Target: bacterial acyl-CoA thioesterase.

Target sequence: MSDFHFSMPLRVRVRDLNYGGHVGNDVVLGYFQEGRAGYLGRIGGFSEVDIGGCGIILPEAHVNYRAEMFLGDELELKVRIGELGRSSMRMEYRLERAGEVTADGWTALVAFDYGRRRPVRLPQGFVEAVTRFETGEKDNE

Starting nanobody, numbered sequentially: EVQLVESGGGLVQAGGSLRLSCVASGITLGDYLNAWYRQPPGNERDWVATIISGVTLYADSVKGRFTVSRDNAKNTLYLQMNSLEPEDTATYYCWDDDYDIWGQGTLVTVSS

A model of the two together, with the target as the first chain:
């Protein structure tokens, strides 16, 4: 199993609940987005709009709903980049409550020049930052 | 032994249509990012169209005339080119993002 090297805490809030008293299915994508922003900031001060001279677009998201989440639940959101192409990447997400998976999924992300409205190659500095972060914690010097 | 092989190029009159094919072997195209590029005579290779999952993107110069699609059962990427213009004359290349590989290209010549 490939490890997750990034995680952040989340707490389920009242506004996250649907009428049935559990976290709405749509809210999970919002949780994933918070994790994506945190991940990008951690690896090199990047954001969704700036990964080193371009932004990203998100053509596809996939979510598995494993367990319902309720008000006051304390969650751990884990994020990684599992696949890296020349212009695209797959970011993977796992939500846990007390070690039990409540949701997981992934998003396809594409490096994108908003000004020219076209896909571009992932910036080299970004690729190096991702590679270093996802592989650099395997070795103890 | 990863390969992309383009076919379907040829000579066509302005206003005509062609369908290009790109058959992949050694990899599965799946839902990953694939693209078409073209290189006009004496010019740089330029982006034409991209497909990733169910999303398609087009260069402004081909939008409305060209359609990129993918048939995963045949592991094949297509470019349907309609209303061809002499400016569309180029060698067309198929590209796979994940392996960063190109096909050898197929020549399209559009005559007036």
């Amino acid at each position: 199993m490939s490890d997750f090297h990034f995680s952040m805490p989340l707490r389920v809030r009242v506004r996250d609940l649907n009428y049935g008293g559990h976290v709405g299915n749509d809210v999970v994508l919002g949780y994933f987005q918070e994790g994506r922003a945190g991940y990008l900031g951690r690896i090199g001060g990047f954001s969704e709009v700036d990964i080193g001279g371009c932004g990203i677009i998100l053509p596809e998201a996939h979510v598995n709903y494993r367990a319902e989440m309720f008000l006051g639940d304390e969650l751990e959101l884990k994020v990684r980049i599992g696949e890296l192409g020349r212009s695209s990447m797959r970011m993977e997400y796992r939500l846990e409550r007390a070690g039990e998976v409540t949701a997981d999924g992934w998003t396809a992300l594409v490096a994108f020049d908003y000004g020219r409205r076209r896909p571009v190659r992932l910036p080299q500095g970004f690729v190096e930052a991702v590679t270093r972060f996802e592989t650099g914690e395997k070795d103890n010097e | 032994e990863v390969q992309l092989v383009e076919s379907g190029g040829g000579l066509v009159q302005a206003g005509g249509s062609l369908r290009l094919s790109c058959v992949a072997s050694g990899i599965t195209l799946g839902d990953y990012l694939n693209a078409w590029y073209r290189q006009p005579p004496g010019n740089e290779r330029d982006w034409v169209a991209t497909i990733i999952s169910g999303v398609t993107l087009y260069a402004d110069s081909v939008k409305g005339r060209f359609t990129v699609s993918r048939d995963n059962a045949k592991n094949t990427l297509y470019l349907q080119m309609n209303s061809l213009e002499p400016e569309d004359t180029a060698t067309y290349y198929c590209w796979d993002d994940d392996y960063d590989i190109w096909g050898q290209g197929t020549l399209v010549t559009v005559s007036s």

All structures and outcomes below are computed predictions that were not tested experimentally.

## Design 1: L33K and D98P

Following L33K and D98P, the complex was predicted to be far less stable than with the starting nanobody. Binder Leu33 in CDR1 had rested against target Ser88 and Val110, while Asp98 in CDR3 only grazed target Leu84 and Gly85. The variant could not be placed reliably. A charge on a partly nonpolar surface or a proline constraining CDR3 could have been responsible. The starting nanobody remained the working design.

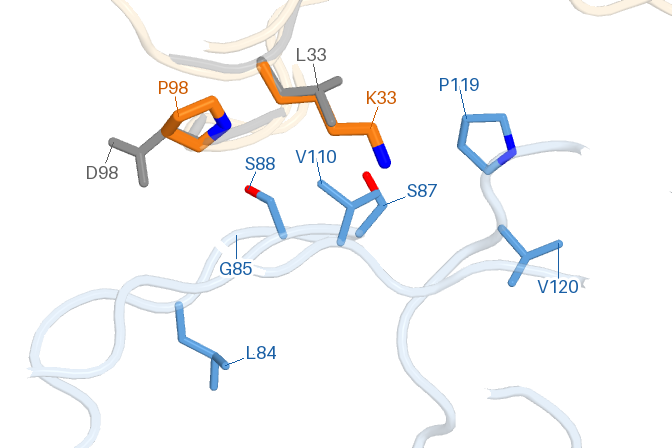
L33K and D98P overlaid on the earlier pose near target Gly85, Ser88 and Val110, with old side chains gray, new ones orange and target residues blue. These views use one predicted model apiece and draw its polar contacts as dashes; a bond that most other predictions lack is treated as absent in the text.

## Design 2: I52H and D97Q

The I52H and D97Q replacements greatly reduced predicted affinity and were dropped. Ile52 in CDR2 had covered target Pro59 and Val110. Asp97 in CDR3 had hydrogen-bonded to the backbone of target Arg86, Ser87 and Ser88 and to both serine hydroxyls. No dependable pose emerged, so disruption of either site remained an inference.

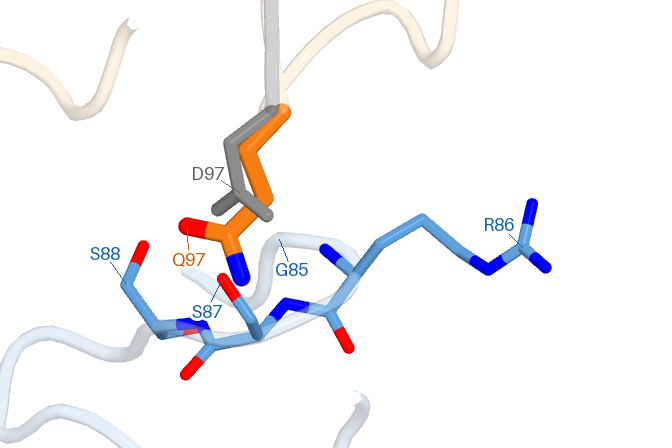
D97Q overlaid on the earlier pose beside target Gly85 to Ser88.

## Design 3: D100Y

Introducing D100Y sharply lowered predicted binding. Asp100 in CDR3 had lain against target Arg86 and formed a salt bridge with it. The variant's placement was uncertain, but a neutral tyrosine cannot supply that charge pairing, which probably mattered. Asp100 stayed.

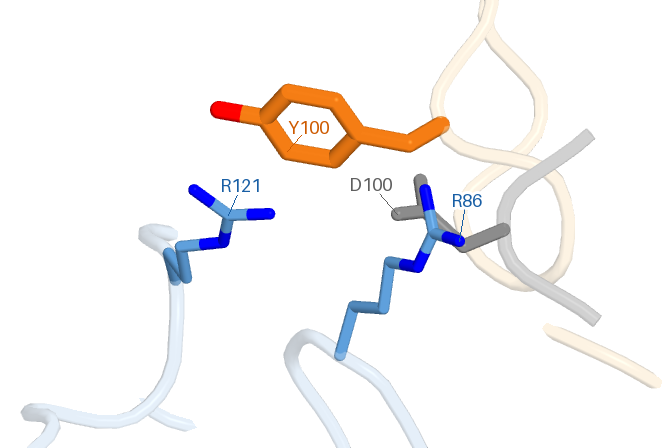
D100Y with target Arg86 and Arg121.

## Design 4: Y32D

The change was Y32D, and the computed verdict was stabilizing for binding. Tyr32 in CDR1 had leaned on target Glu83, whereas the aspartate made no persistent target contact. No new interaction explained the gain, although removing a bulky ring may have helped. Y32D entered the working design.

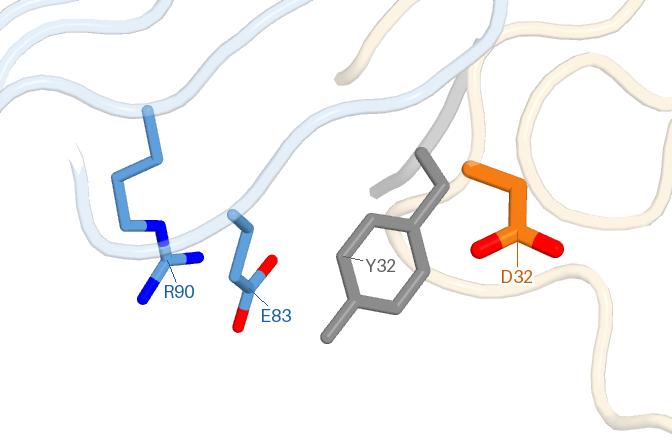
Y32D with target Glu83 and Arg90.

## Design 5: G54K and D98I

Following G54K and D98I, the modelled complex was more stable, and both were kept. Position 54 in CDR2 had no lasting target contact before or after. Binder Asp98 had brushed target Gly85 and Ser88, while Ile98 settled against target Glu83. Added packing and less negative charge near that glutamate plausibly helped, though neither replacement was tried alone. Binder Asp97 lost its hydrogen bond to the target Ser87 side chain.

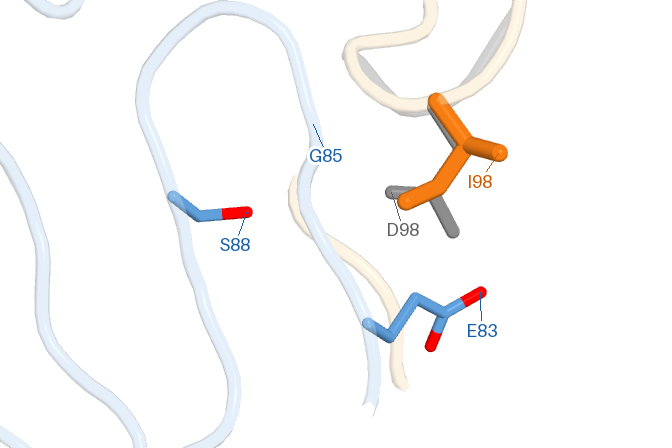
D98I with target Glu83, Gly85 and Ser88.

## Design 6: L57I and D100L

The L57I and D100L replacements reduced predicted affinity by a wide margin and were discarded. In CDR2, Leu57 had skimmed target Ile57 and Pro119, and the new isoleucine sat against Pro119. Binder Leu100 still touched target Arg86 but lacked the aspartate's salt bridges to Arg86 and Arg121, a likely cost. Elsewhere, binder Thr50 and Ser53 gained packing, but Asp46 lost its salt bridge to target Arg118, Ile98 left target Glu83, and Asp31 approached the like-charged target Glu60.

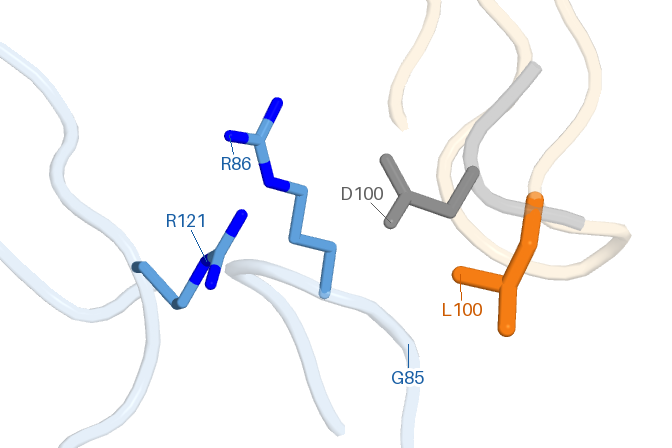
D100L with target Gly85, Arg86 and Arg121.

## Design 7: D32N

Introducing D32N left predicted binding about the same. In the working design, binder Asp32 now lay near the negative charge of target Glu83, while asparagine held no consistent contact. Neutralizing the side chain made little difference, suggesting that the earlier gain came from losing tyrosine rather than adding charge. Asp32 was retained.

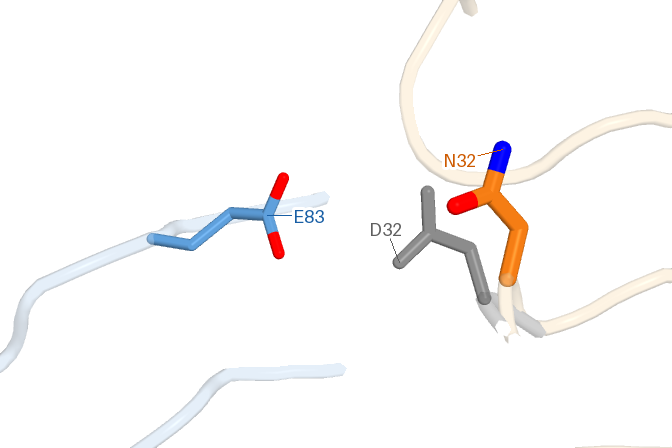
D32N with target Glu83.

## Design 8: S53D and I98D

For S53D with I98D, the computed verdict was strongly destabilizing. Ser53 in CDR2 had hydrogen-bonded to target Glu60, and binder Ile98 had rested on target Glu83. Each new aspartate faced the corresponding glutamate, so repulsion at either or both sites was a reasonable explanation. Neither was kept.

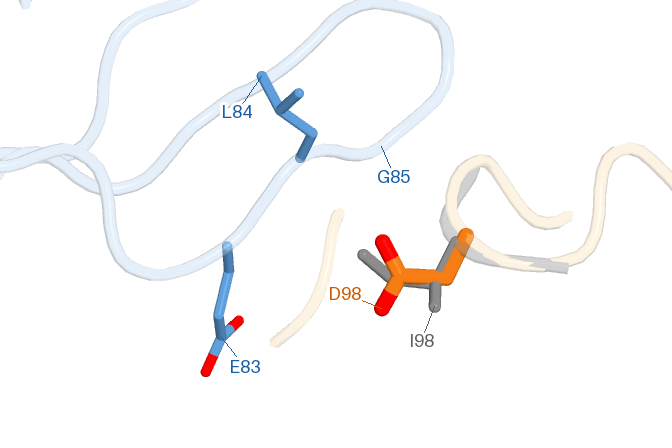
I98D with target Glu83, Leu84 and Gly85.

## Design 9: D32S and S53T

Following D32S and S53T, the complex was predicted to be about equally stable. Binder Ser32 removed the like charge near target Glu83 without forming a regular contact. Binder Thr53, which also carries a hydroxyl, preserved the hydrogen bond to target Glu60 and added packing there. The working design was unchanged.

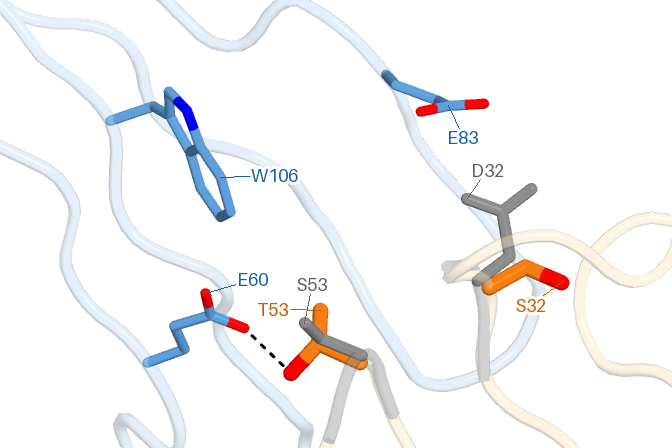
S53T and D32S with target Glu60, Glu83 and Trp106.

## Design 10: S53G and V55A

The S53G and V55A replacements in CDR2 enhanced predicted affinity and were carried forward. Gly53 gave up the serine's hydrogen bond and scarcely reached target Glu60, while Ala55 kept the valine's contact with target Pro59. Binder Lys54 gained a backbone hydrogen bond to target Glu60, Ile52 reached target Ala108, and Leu57 settled onto target Ile57. Together, the smaller residues may have let the loop fit more closely.

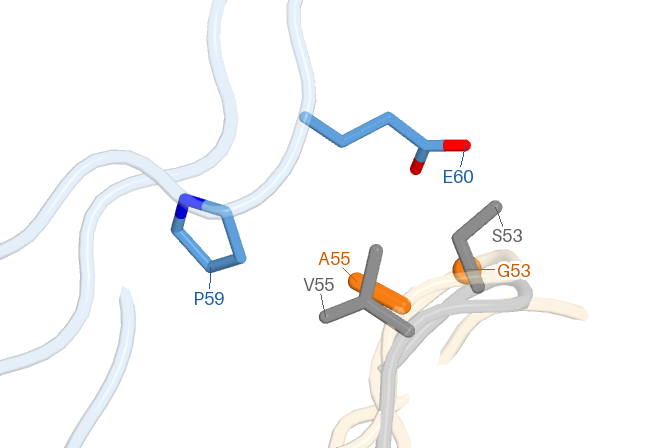
V55A and S53G with target Pro59 and Glu60.

## Design 11: G53D and I98D

Introducing G53D and I98D lowered predicted binding, and the pair was dropped. Unlike glycine, binder Asp53 pressed a negative charge against target Glu60. Binder Asp98 traded packing against target Glu83 for a glancing contact with Gly85. Binder Ile52 also lost target Val110, although Asp97 regained its bond to target Ser87. As in design 8, acids seemed poorly suited to one or both positions.

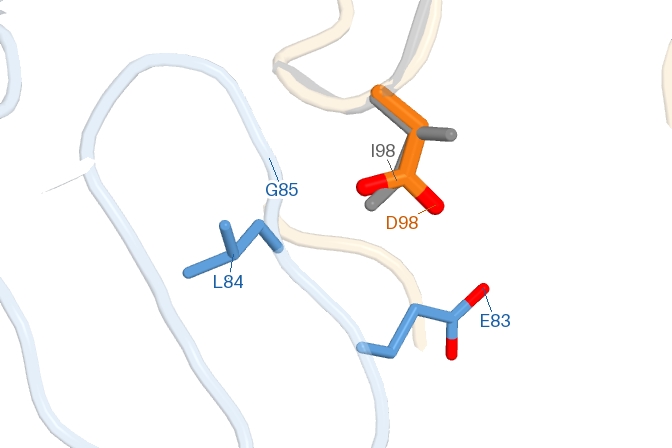
I98D with target Glu83, Leu84 and Gly85.

## Design 12: L57N and D97M

The changes were L57N and D97M, and the predicted effect was severely destabilizing. Binder Leu57 had given target Ile57 a hydrophobic partner, and Asp97 had held the target loop from Gly85 to Ser88. No trustworthy pose was obtained, but asparagine is polar and methionine cannot reproduce a carboxylate's hydrogen bonds, so either could have hurt. Both were discarded.

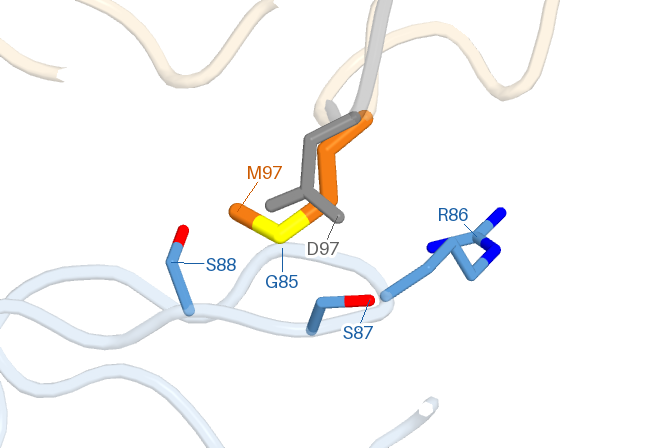
D97M overlaid on the earlier pose beside target Gly85 to Ser88.

## Design 13: K54Y and D97L

Following K54Y and D97L, the modelled complex was far less stable, and neither was kept. Its geometry was uncertain. Binder Lys54 had bonded to target Glu60 through the backbone, which tyrosine could in principle also do. Binder Leu97 was the likelier cause, since its side chain cannot accept hydrogen bonds from the target loop.

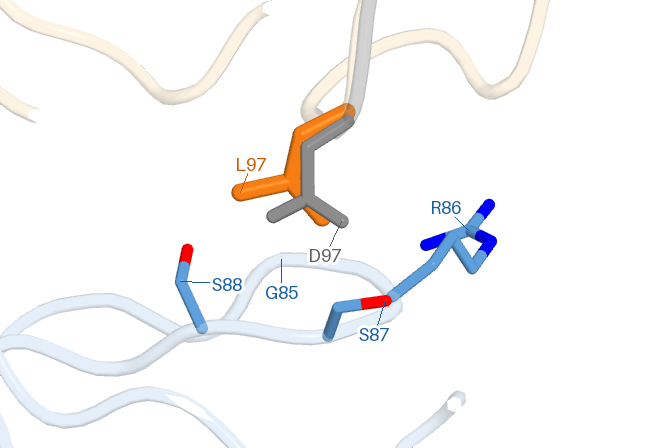
D97L overlaid on the earlier pose beside target Gly85 to Ser88.

## Design 14: L57T

The L57T replacement greatly reduced predicted affinity. Binder Leu57 had lain against target Ile57, whereas the shorter, more polar threonine made no sustained contact. As a lone change, it pointed to a need for hydrophobic reach here. Leu57 stayed.

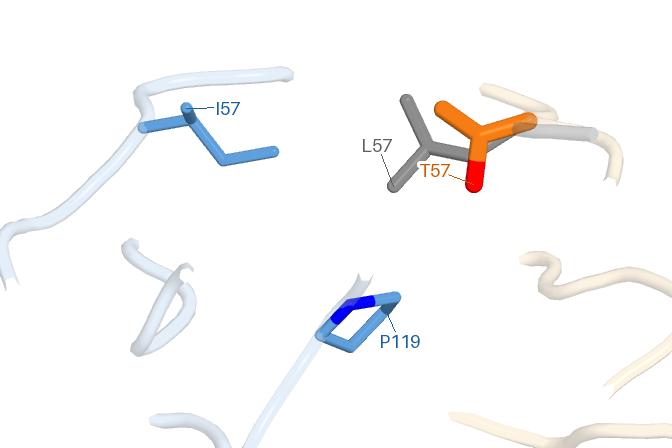
L57T with target Ile57 and Pro119.

## Design 15: D97N and D100T

Introducing D97N and D100T lowered predicted binding steeply, and both were rejected. Binder Asp97 had gripped the target loop, while Asp100 paired with target Arg86 and Arg121. The variant had no reliable pose. Both new residues are close to aspartate in size, suggesting that at least one of the carboxylates was needed.

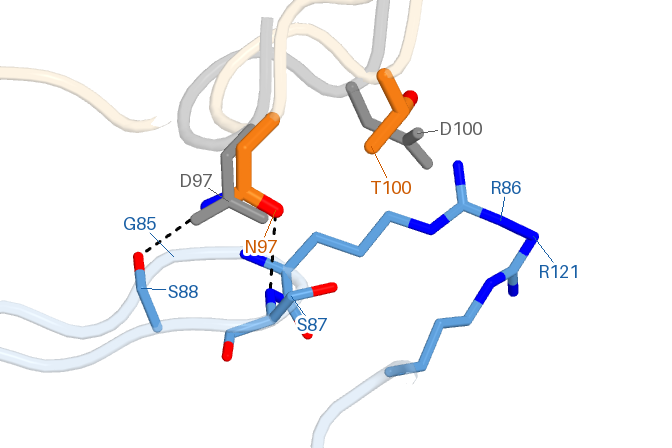
D97N and D100T with target Gly85 to Ser88 and Arg121.

## Design 16: D97Q and I98E

For D97Q with I98E, the computed verdict was heavily destabilizing, and the working design stood. The new contacts could not be established. Binder Gln97, longer and neutral, may have fitted the target loop poorly, while Glu98 put an acid where isoleucine had met target Glu83.

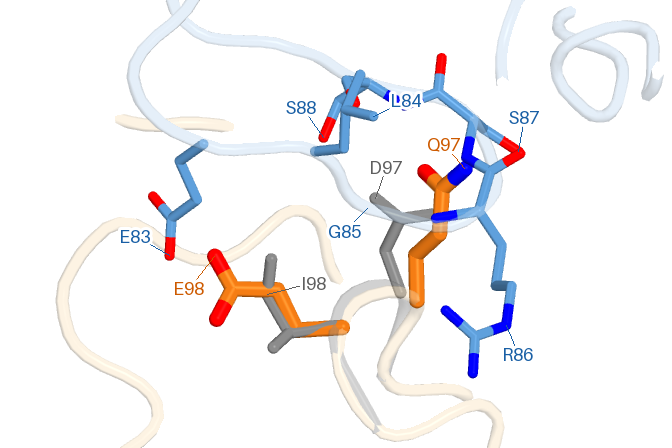
D97Q and I98E overlaid on the earlier pose beside target Glu83 to Ser88.

## Final design

Design 10 was the overall best, carrying Y32D, S53G, G54K, V55A and D98I. It was predicted to bind far better than the starting nanobody, with a confidently modelled interface.

Final sequence: EVQLVESGGGLVQAGGSLRLSCVASGITLGDDLNAWYRQPPGNERDWVATIIGKATLYADSVKGRFTVSRDNAKNTLYLQMNSLEPEDTATYYCWDDIYDIWGQGTLVTVSS

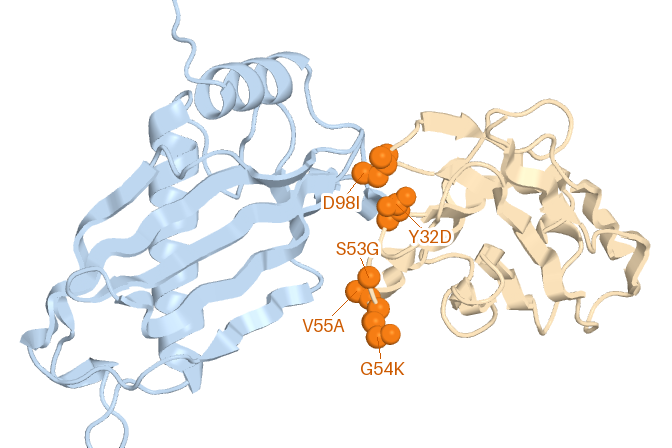
The whole final complex, with the target pale blue, the binder pale orange and side chains that differ from the start as orange spheres.

## What the predictions favored

The predictions favored two aspartates in CDR3: Asp97 to hydrogen-bond with the target loop at Arg86 to Ser88, and Asp100 to pair with target Arg86 and Arg121. Every design lacking either fared far worse, although Asp97 was never replaced alone.

Hydrophobic side chains supplied much of the remaining interface: binder Leu57 on target Ile57, Ile52 on target Pro59, Ala108 and Val110, Leu33 on target Ser88 and Val110, and Ile98 along target Glu83. Binder Trp47 and Trp95 rested on target arginines, and framework Asp46 and Asp60 formed salt bridges with target Arg118 and Arg117, respectively, but these four were never varied.

Small residues were favored as a pair at binder positions 53 and 55, and a small polar residue was preferred to tyrosine at 32. The predictions argued against losing either CDR3 carboxylate at 97 or 100, putting a short polar residue at 57, or placing acids at 53 and 98, opposite target Glu60 and Glu83.